User: Which surface of the target, a GCN5-related N-acetyltransferase from Agrococcus jejuensis, does this nanobody cover?

Target: MRSHPSPPDGTTDAADSRQPLVSRRAPPYPGCMSESPEVEIVDAAEQGRFELRVGGELVSFVDYADHDGRRAFPHTQTYPEFGGRGYGTQVVRAALDEAVAAGRSVVPSCPFVRAVVQQHPAEYGALVA

Starting nanobody: QVQLAETGGGLVQPGGARTLSCAASESLFSKAPLGWYRQAPGKPRELVAEIEDAGTPKYGDSLKGRFTISRDNAANTVNLQMNNLAPEDTALYYCNAKYKISGVRIFYWGQGTQVTVSS

Folding the sequences together gives this model.
Amino acid sequence: MRSHPSPPDGTTDAADSRQPLVSRRAPPYPGCMSESPEVEIVDAAEQGRFELRVGGELVSFVDYADHDGRRAFPHTQTYPEFGGRGYGTQVVRAALDEAVAAGRSVVPSCPFVRAVVQQHPAEYGALVA
Amino acid sequence: QVQLAETGGGLVQPGGARTLSCAASESLFSKAPLGWYRQAPGKPRELVAEIEDAGTPKYGDSLKGRFTISRDNAANTVNLQMNNLAPEDTALYYCNAKYKISGVRIFYWGQGTQVTVSS
């Protein structure tokens, strides 16, 4: 009898007034149908970031901004209740993998992004050249 | 920059037909399965149809064979032909791409186009 099919998914009022997708909070998608919450990575272009969502809840993101033909990554965040689980690395690597596939030049201005690039130079080093 | 843009929504009478179109960026169009989802008020978002570059369509269970998805490779669009529309088809229709790279899936969503079937 729920018009909102999930106790979602939790709250996403942490710091993110820039939500790019409609759905949720109500439970946008059927994340509550699974025994293990699904991890989804969304390129939220209207917000200028890649988002990692678990069961519909925004967990971590990496901001991007395109300038002069290059993609800068100036900021990352993993919300504190989800820290220490590798989500930040996961969303950053997804964004870098997309940059490789798209042939992008990257400016890893966020120290966390820079560290991921430096830890994987065979995969990502050419992005920064 | 907008990666997916939907057009074609609007008001339609029961029994009517409508074609939705999704213009995709060249990179997504060539590299990802593209499809349509819909969300009616108070309901979860559901798959309507999806098509890969190889032209293998999948359809959601609730469509009863009334909808057809196709690709227009010259226009970089994915189109949804909807026939015999009924009030229960009233929803916001979203274009979606599921770009898979290195074992990671990156989801792209359009802003949505409203289809309203008047009773």
């Amino acid at each position: 009898m729920r018009s909102h099919p999930s106790p979602p998914d939790g709250t996403t009022d942490a710091a993110d007034s820039r939500q790019p997708l409609v759905s949720r909070r109500a439970p946008p998608y059927p994340g509550c149908m699974s025994e293990s919450p699904e991890v989804e990575i969304v390129d939220a272009a209207e917000q200028g970031r890649f988002e990692l969502r678990v069961g519909g809840e925004l967990v971590s993101f990496v901001d991007y901004a395109d300038h002069d033909g290059r993609r800068a990554f100036p900021h990352t965040q993993t919300y504190p209740e989800f820290g220490g689980r590798g989500y930040g690395t996961q969303v950053v690597r997804a964004a870098l993998d997309e940059a490789v596939a798209a042939g992008r030049s990257v400016v890893p201005s966020c120290p966390f992004v820079r560290a991921v690039v430096q830890q994987h130079p065979a995969e990502y080093g050419a992005l920064v050249a | 920059q907008v990666q997916l843009a939907e057009t074609g929504g609007g008001l339609v009478q029961p029994g009517g037909a409508r074609t939705l179109s999704c213009a995709a960026s060249e990179s997504l169009f060539s590299k990802a399965p593209l499809g349509w989802y819909r969300q009616a008020p108070g309901k979860p978002r559901e798959l309507v149809a999806e098509i890969e570059d190889a032209g293998t369509p999948k359809y959601g269970d609730s469509l009863k064979g009334r909808f057809t998805i196709s690709r227009d490779n010259a226009a970089n669009t994915v189109n949804l032909q909807m026939n015999n529309l009924a009030p229960e088809d009233t929803a916001l229709y979203y274009c979606n791409a599921k770009y898979k790279i290195s074992g990671v899936r990156i989801f792209y969503w359009g802003q949505g186009t409203q289809v309203t079937v008047s009773s």

Reply: It covers an acidic patch where a strand (Glu40 to Asp43), the following loop (Glu46) and Phe50 lie beside a helix (Ala94 to Ala101). The nanobody, numbered sequentially along its chain, binds mainly through CDR3. Structures and outcomes here are all computed: each verdict comes from scoring a predicted interface, not from an experiment.

User: What does the substitution Ile106→Val in CDR3 do?

Reply: Computed binding goes down sharply. Ile106 rests against the target's Asp43, Phe50 and Glu98, while the variant has no reliable pose. Valine is one carbon shorter, so this starting interface may depend on that extra nonpolar contact.

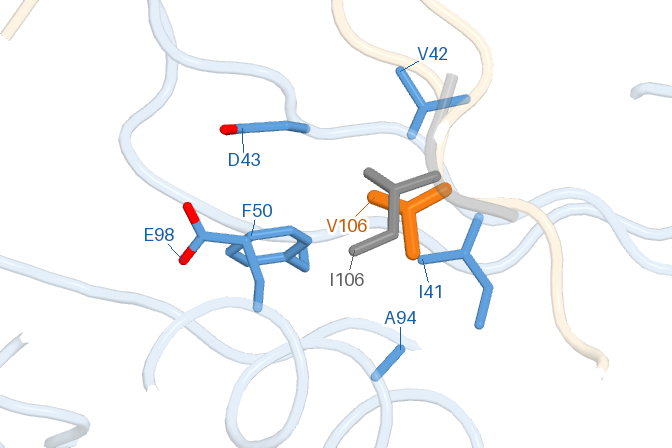
Ile106→Val near target Asp43, Phe50 and Glu98, with the old side chain gray, the new one orange and target residues blue. In every panel, a dashed line is a polar contact in that particular model; the text counts only contacts that most of the models share.

User: What about Arg105→Tyr with Tyr108→Leu?

Reply: The calculation strongly disfavors the pair and cannot place it confidently. Arg105 only grazes the target's Ile41, but Tyr108 hydrogen-bonds to its Asp43. Leucine's side chain cannot do that, and a positive charge near an acidic surface also goes; either loss could matter.

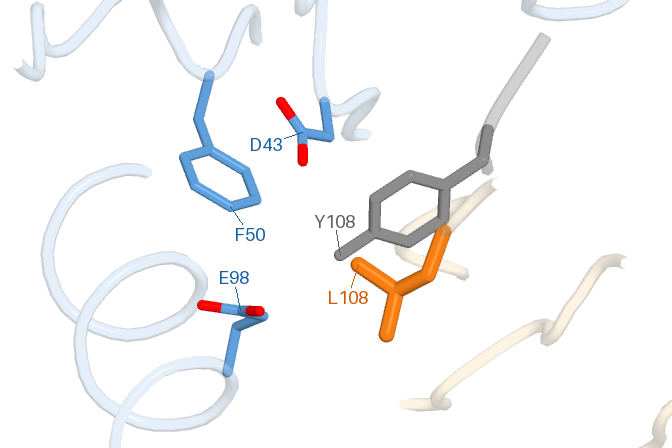
Tyr108→Leu beside target Asp43, Phe50 and Glu98.

User: And Phe107→Leu?

Reply: Predicted binding is about unchanged, so the starting design remains the current lead. Leucine keeps the packing on target Glu40 and Val42 and the backbone hydrogen bonds to Ile41 and Asp43, suggesting that a ring is optional here. Target Asp43 does lose its contact with Ile106 and its hydrogen bond with Tyr108.

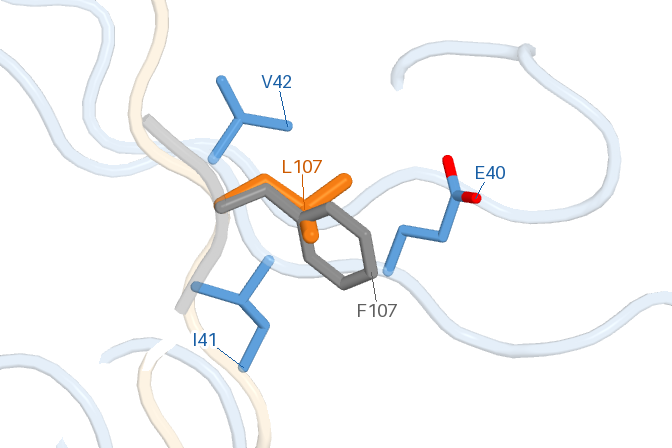
Phe107→Leu beside target Glu40, Ile41 and Val42.

User: How does Gly103→Gln fare?

Reply: It is superior by the score and becomes the current lead. Neither residue touches the target consistently, but the pose shifts and the nanobody's Ile101 reaches target Ala101. Replacing flexible glycine may influence the shape of CDR3.

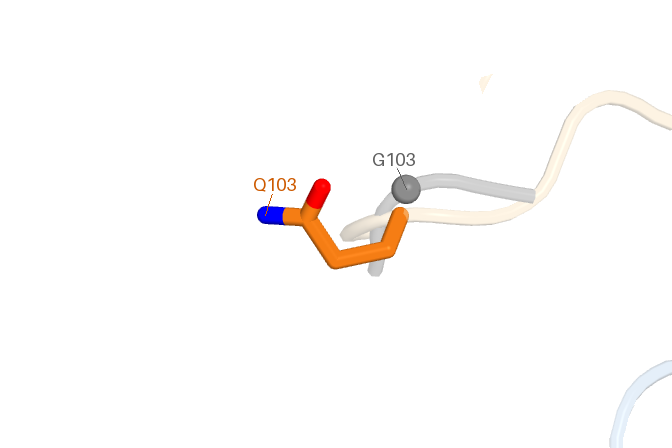
Gly103→Gln, with no target residue close enough to draw.

User: What happens with Ile101→Tyr on that background?

Reply: It is predicted to diminish binding greatly. Tyrosine meets the same helix residues as isoleucine, Asp97, Glu98 and Ala101, and the nanobody's Ile106 even gains target Ala94. The contacts do not explain the drop, though a bulky ring may fit the helix poorly.

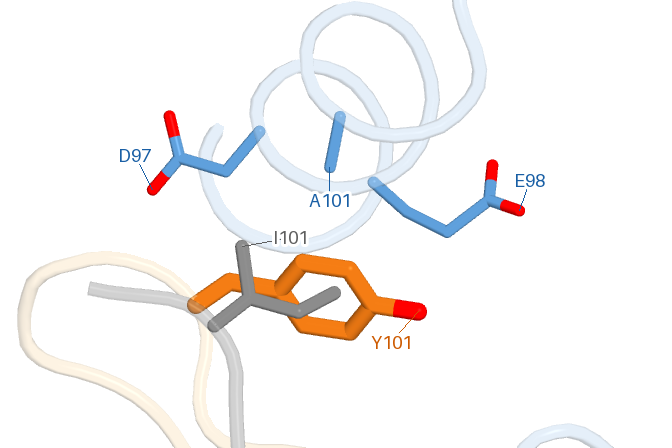
Ile101→Tyr against target Asp97, Glu98 and Ala101.

User: And Ile101→Thr with Ile106→Pro?

Reply: This variant is far less likely to bind, by the model, and finds no dependable pose. Both isoleucines pack against the target in the current lead. Threonine offers less nonpolar surface, and proline could distort the backbone beside residue 107's hydrogen bonds, but their effects cannot be separated.

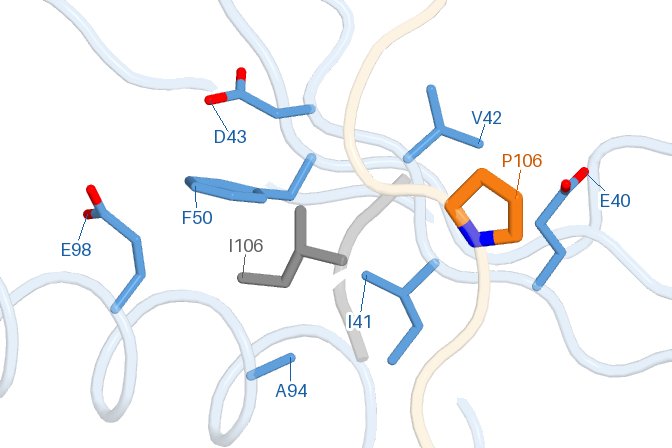
Ile106→Pro, laid onto the earlier pose, near target Asp43, Phe50 and Glu98.

User: What about Ile106→Phe?

Reply: It is far inferior by the score. Isoleucine's fit among target Asp43, Phe50 and Glu98 gives way to an uncertain pose, perhaps because a rigid ring is too large for that space.

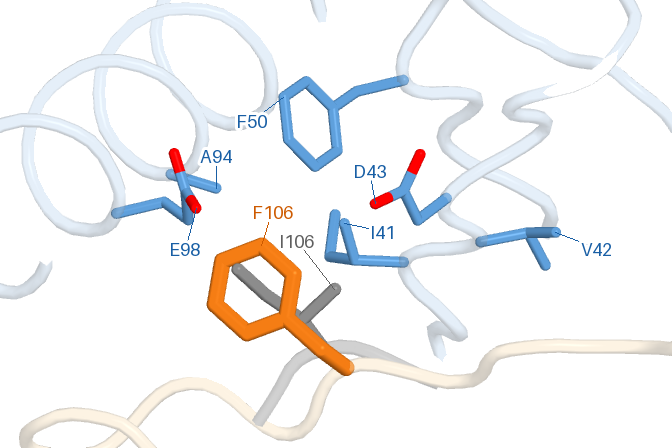
Ile106→Phe near target Asp43, Phe50 and Glu98.

User: And Ile106→Lys?

Reply: Computed binding falls steeply, with no trustworthy pose. Although target Asp43 and Glu98 are acidic, lysine would bring a charge close to Phe50, where nonpolar packing seems to matter more.

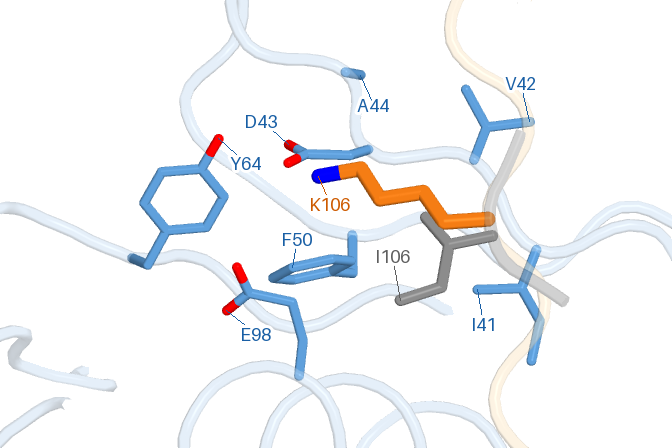
Lys106 replacing isoleucine, laid onto the earlier pose, near target Asp43, Phe50 and Glu98.

User: What does Leu28→Ile in CDR1 do alongside Ile106→Val?

Reply: The calculation heavily disfavors it, and the pose is unresolved. Leu28 has no stable target contact, so the shorter residue 106, already costly alone in the starting design, is the likelier cause.

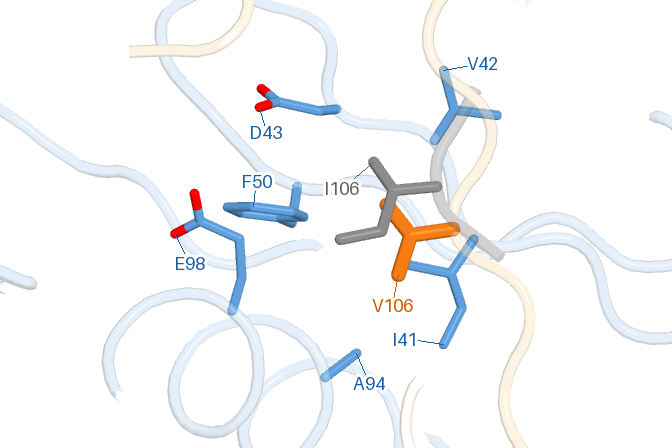
Ile106→Val near target Asp43, Phe50 and Ala94.

User: And Val104→Asp with Ile106→Val?

Reply: Predicted binding drops a long way, leaving no convincing pose. Val104 lies against target Ala94, and aspartate there could be repelled by nearby Asp97. The accompanying substitution leaves that untested.

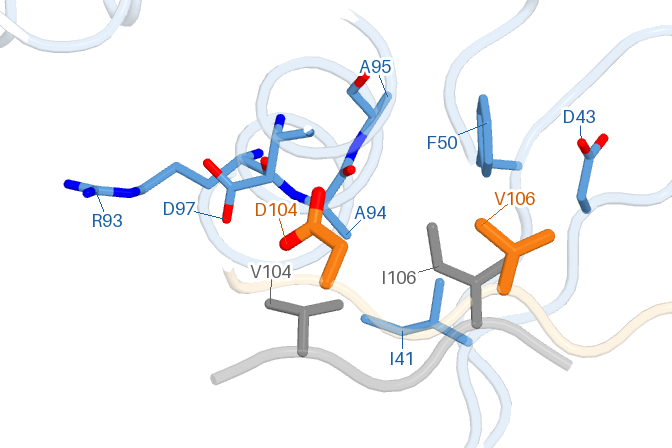
Val104→Asp and Ile106→Val, laid onto the earlier pose, near target Phe50, Ala94 and Asp97.

User: How about Ile106→Ala with Phe107→Met?

Reply: The pair is much inferior by the score and cannot be positioned reliably. Alanine removes most of the side chain facing target Phe50, while methionine replaces a ring lying along Glu40 to Val42. Since leucine is tolerated at 107, alanine is the stronger suspect.

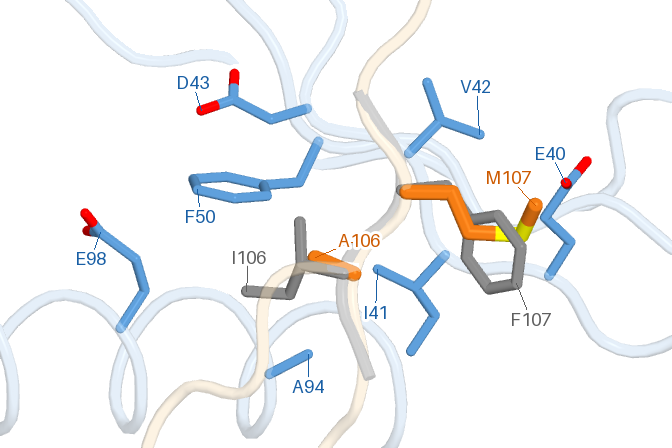
Ile106→Ala and Phe107→Met, laid onto the earlier pose, near target Glu40, Val42 and Phe50.

User: What about Arg105→Asp with Ile106→Val?

Reply: Together they are predicted to diminish binding severely. Residue 105 still brushes target Ile41, but valine keeps only Phe50, and the nanobody's Ile101 loses target Ala101. Reduced packing and added negative charge near an acidic surface could both contribute.

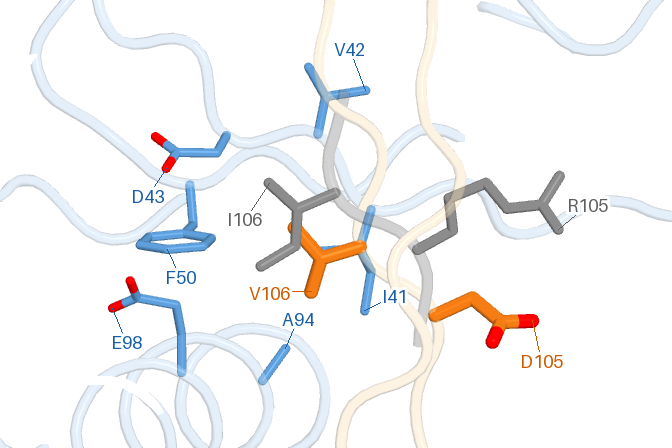
Arg105→Asp and Ile106→Val near target Ile41, Asp43 and Phe50.

User: And Tyr99→Val with Ile106→Met?

Reply: By the model, this variant is much less likely to bind. Residue 99 loses its faint contact with target Ala101, and methionine trades Glu98 for Ile41 and Ala94 as the pose shifts. The nanobody's Ser102 gains Asp97, but Ile101 leaves Ala101 and Val104 leaves Ala94, suggesting a poorer fit along the helix.

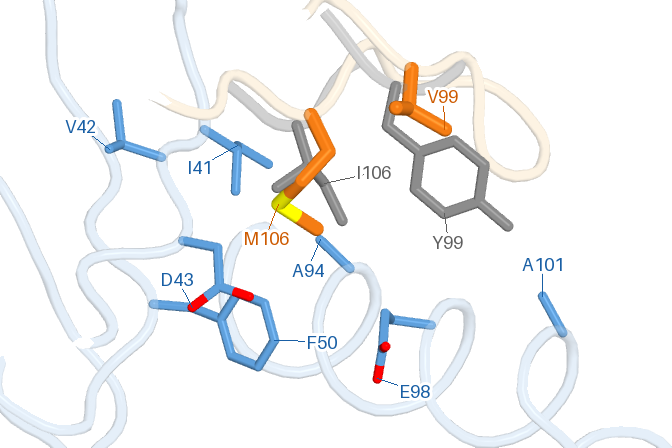
Tyr99→Val and Ile106→Met near target Phe50, Ala94 and Ala101.

User: What happens with Tyr99→Arg and Val104→Ser?

Reply: Computed binding goes up, and both join Gln103 in the current lead. Arginine skims target Ala101 as tyrosine does, serine keeps the contact with Ala94, and the nanobody's Ser102 now touches Asp97. Positive charge and a small polar residue plausibly suit this acidic helix, though neither is tested alone.

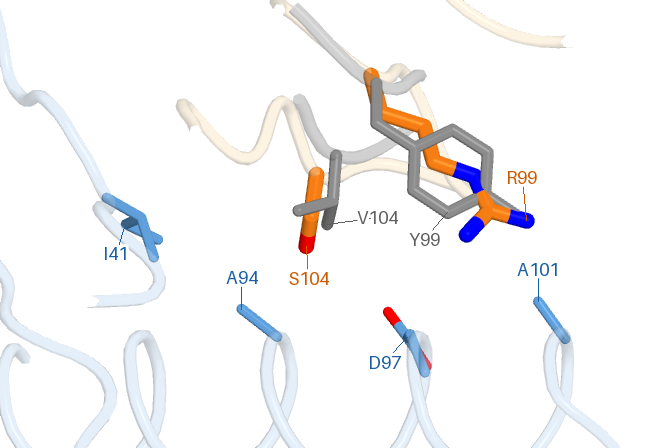
Tyr99→Arg and Val104→Ser near target Ala94, Asp97 and Ala101.

User: And then Ser104→Gly?

Reply: The calculation disfavors it, so serine stays. Glycine loses target Ala94, and the nanobody's Ile101 moves toward that residue, leaving Glu98 and Ala101. Arg99 gains a salt bridge to Glu98, and Ser102 swaps packing on Asp97 for a hydrogen bond, but these apparently do not compensate.

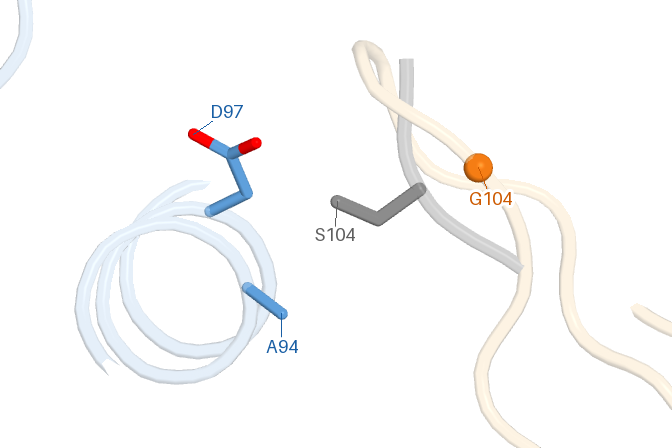
Ser104→Gly near target Ala94 and Asp97.

User: What about Ile106→Val with Phe107→His?

Reply: The pair is predicted to boost binding and becomes the current lead. Valine holds target Asp43 and Phe50 but not Glu98. Histidine preserves phenylalanine's packing and backbone bonds while adding a hydrogen bond to Glu40. The nanobody's Trp109 also bonds to Glu40, and Tyr108 regains its bond to Asp43, although Ile101 loses target Ala101. A firmer hold on the strand may make valine acceptable, but the background also differs from the earlier valine variants, so histidine cannot take sole credit.

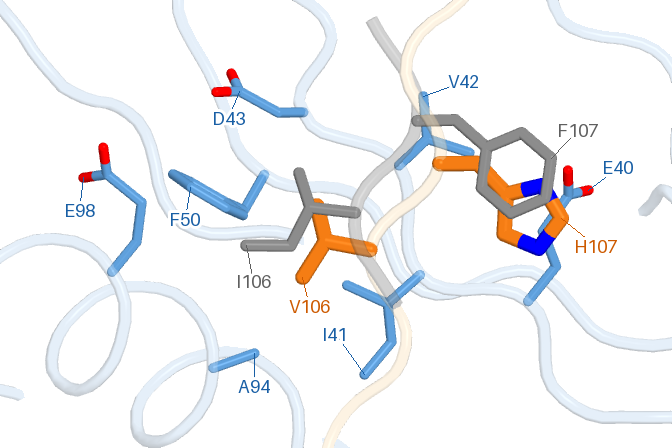
Ile106→Val and Phe107→His near target Glu40, Asp43 and Phe50.

User: Which design is best overall?

Reply: This last one, carrying Tyr99→Arg, Gly103→Gln, Val104→Ser, Ile106→Val and Phe107→His. It is far superior to the start by the score, with a confidently predicted interface.

Final nanobody: QVQLAETGGGLVQPGGARTLSCAASESLFSKAPLGWYRQAPGKPRELVAEIEDAGTPKYGDSLKGRFTISRDNAANTVNLQMNNLAPEDTALYYCNAKRKISQSRVHYWGQGTQVTVSS

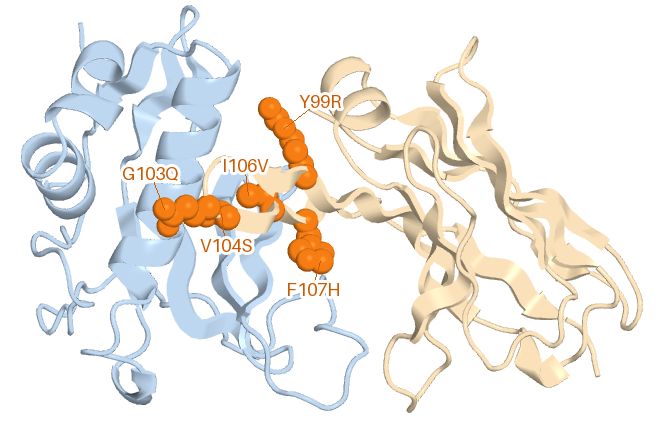
The final complex, with the target pale blue, the nanobody pale orange and substituted side chains as orange spheres.

User: What does this target want from a binder?

Reply: The predictions favor a CDR3 that pairs with the target's strand through backbone bonds from residue 107 to Ile41 and Asp43. Hydrogen-bond donors meet the surrounding acids: His107 and framework Trp109 at Glu40, Tyr108 at Asp43, and framework Gln111 at Glu46.

Against target Phe50, they favor a compact, branched, nonpolar residue at 106: isoleucine, or valine in the final combination with His107. Along the helix, they favor Ile101 and Ser102 against Asp97, glutamine at 103, and Arg99 together with Ser104.

They disfavor phenylalanine or lysine at 106, tyrosine at 101 and glycine at 104. Aspartate at 104 or 105, leucine at 108, and proline, alanine or methionine at 106 also look best avoided, though each appears only alongside another substitution.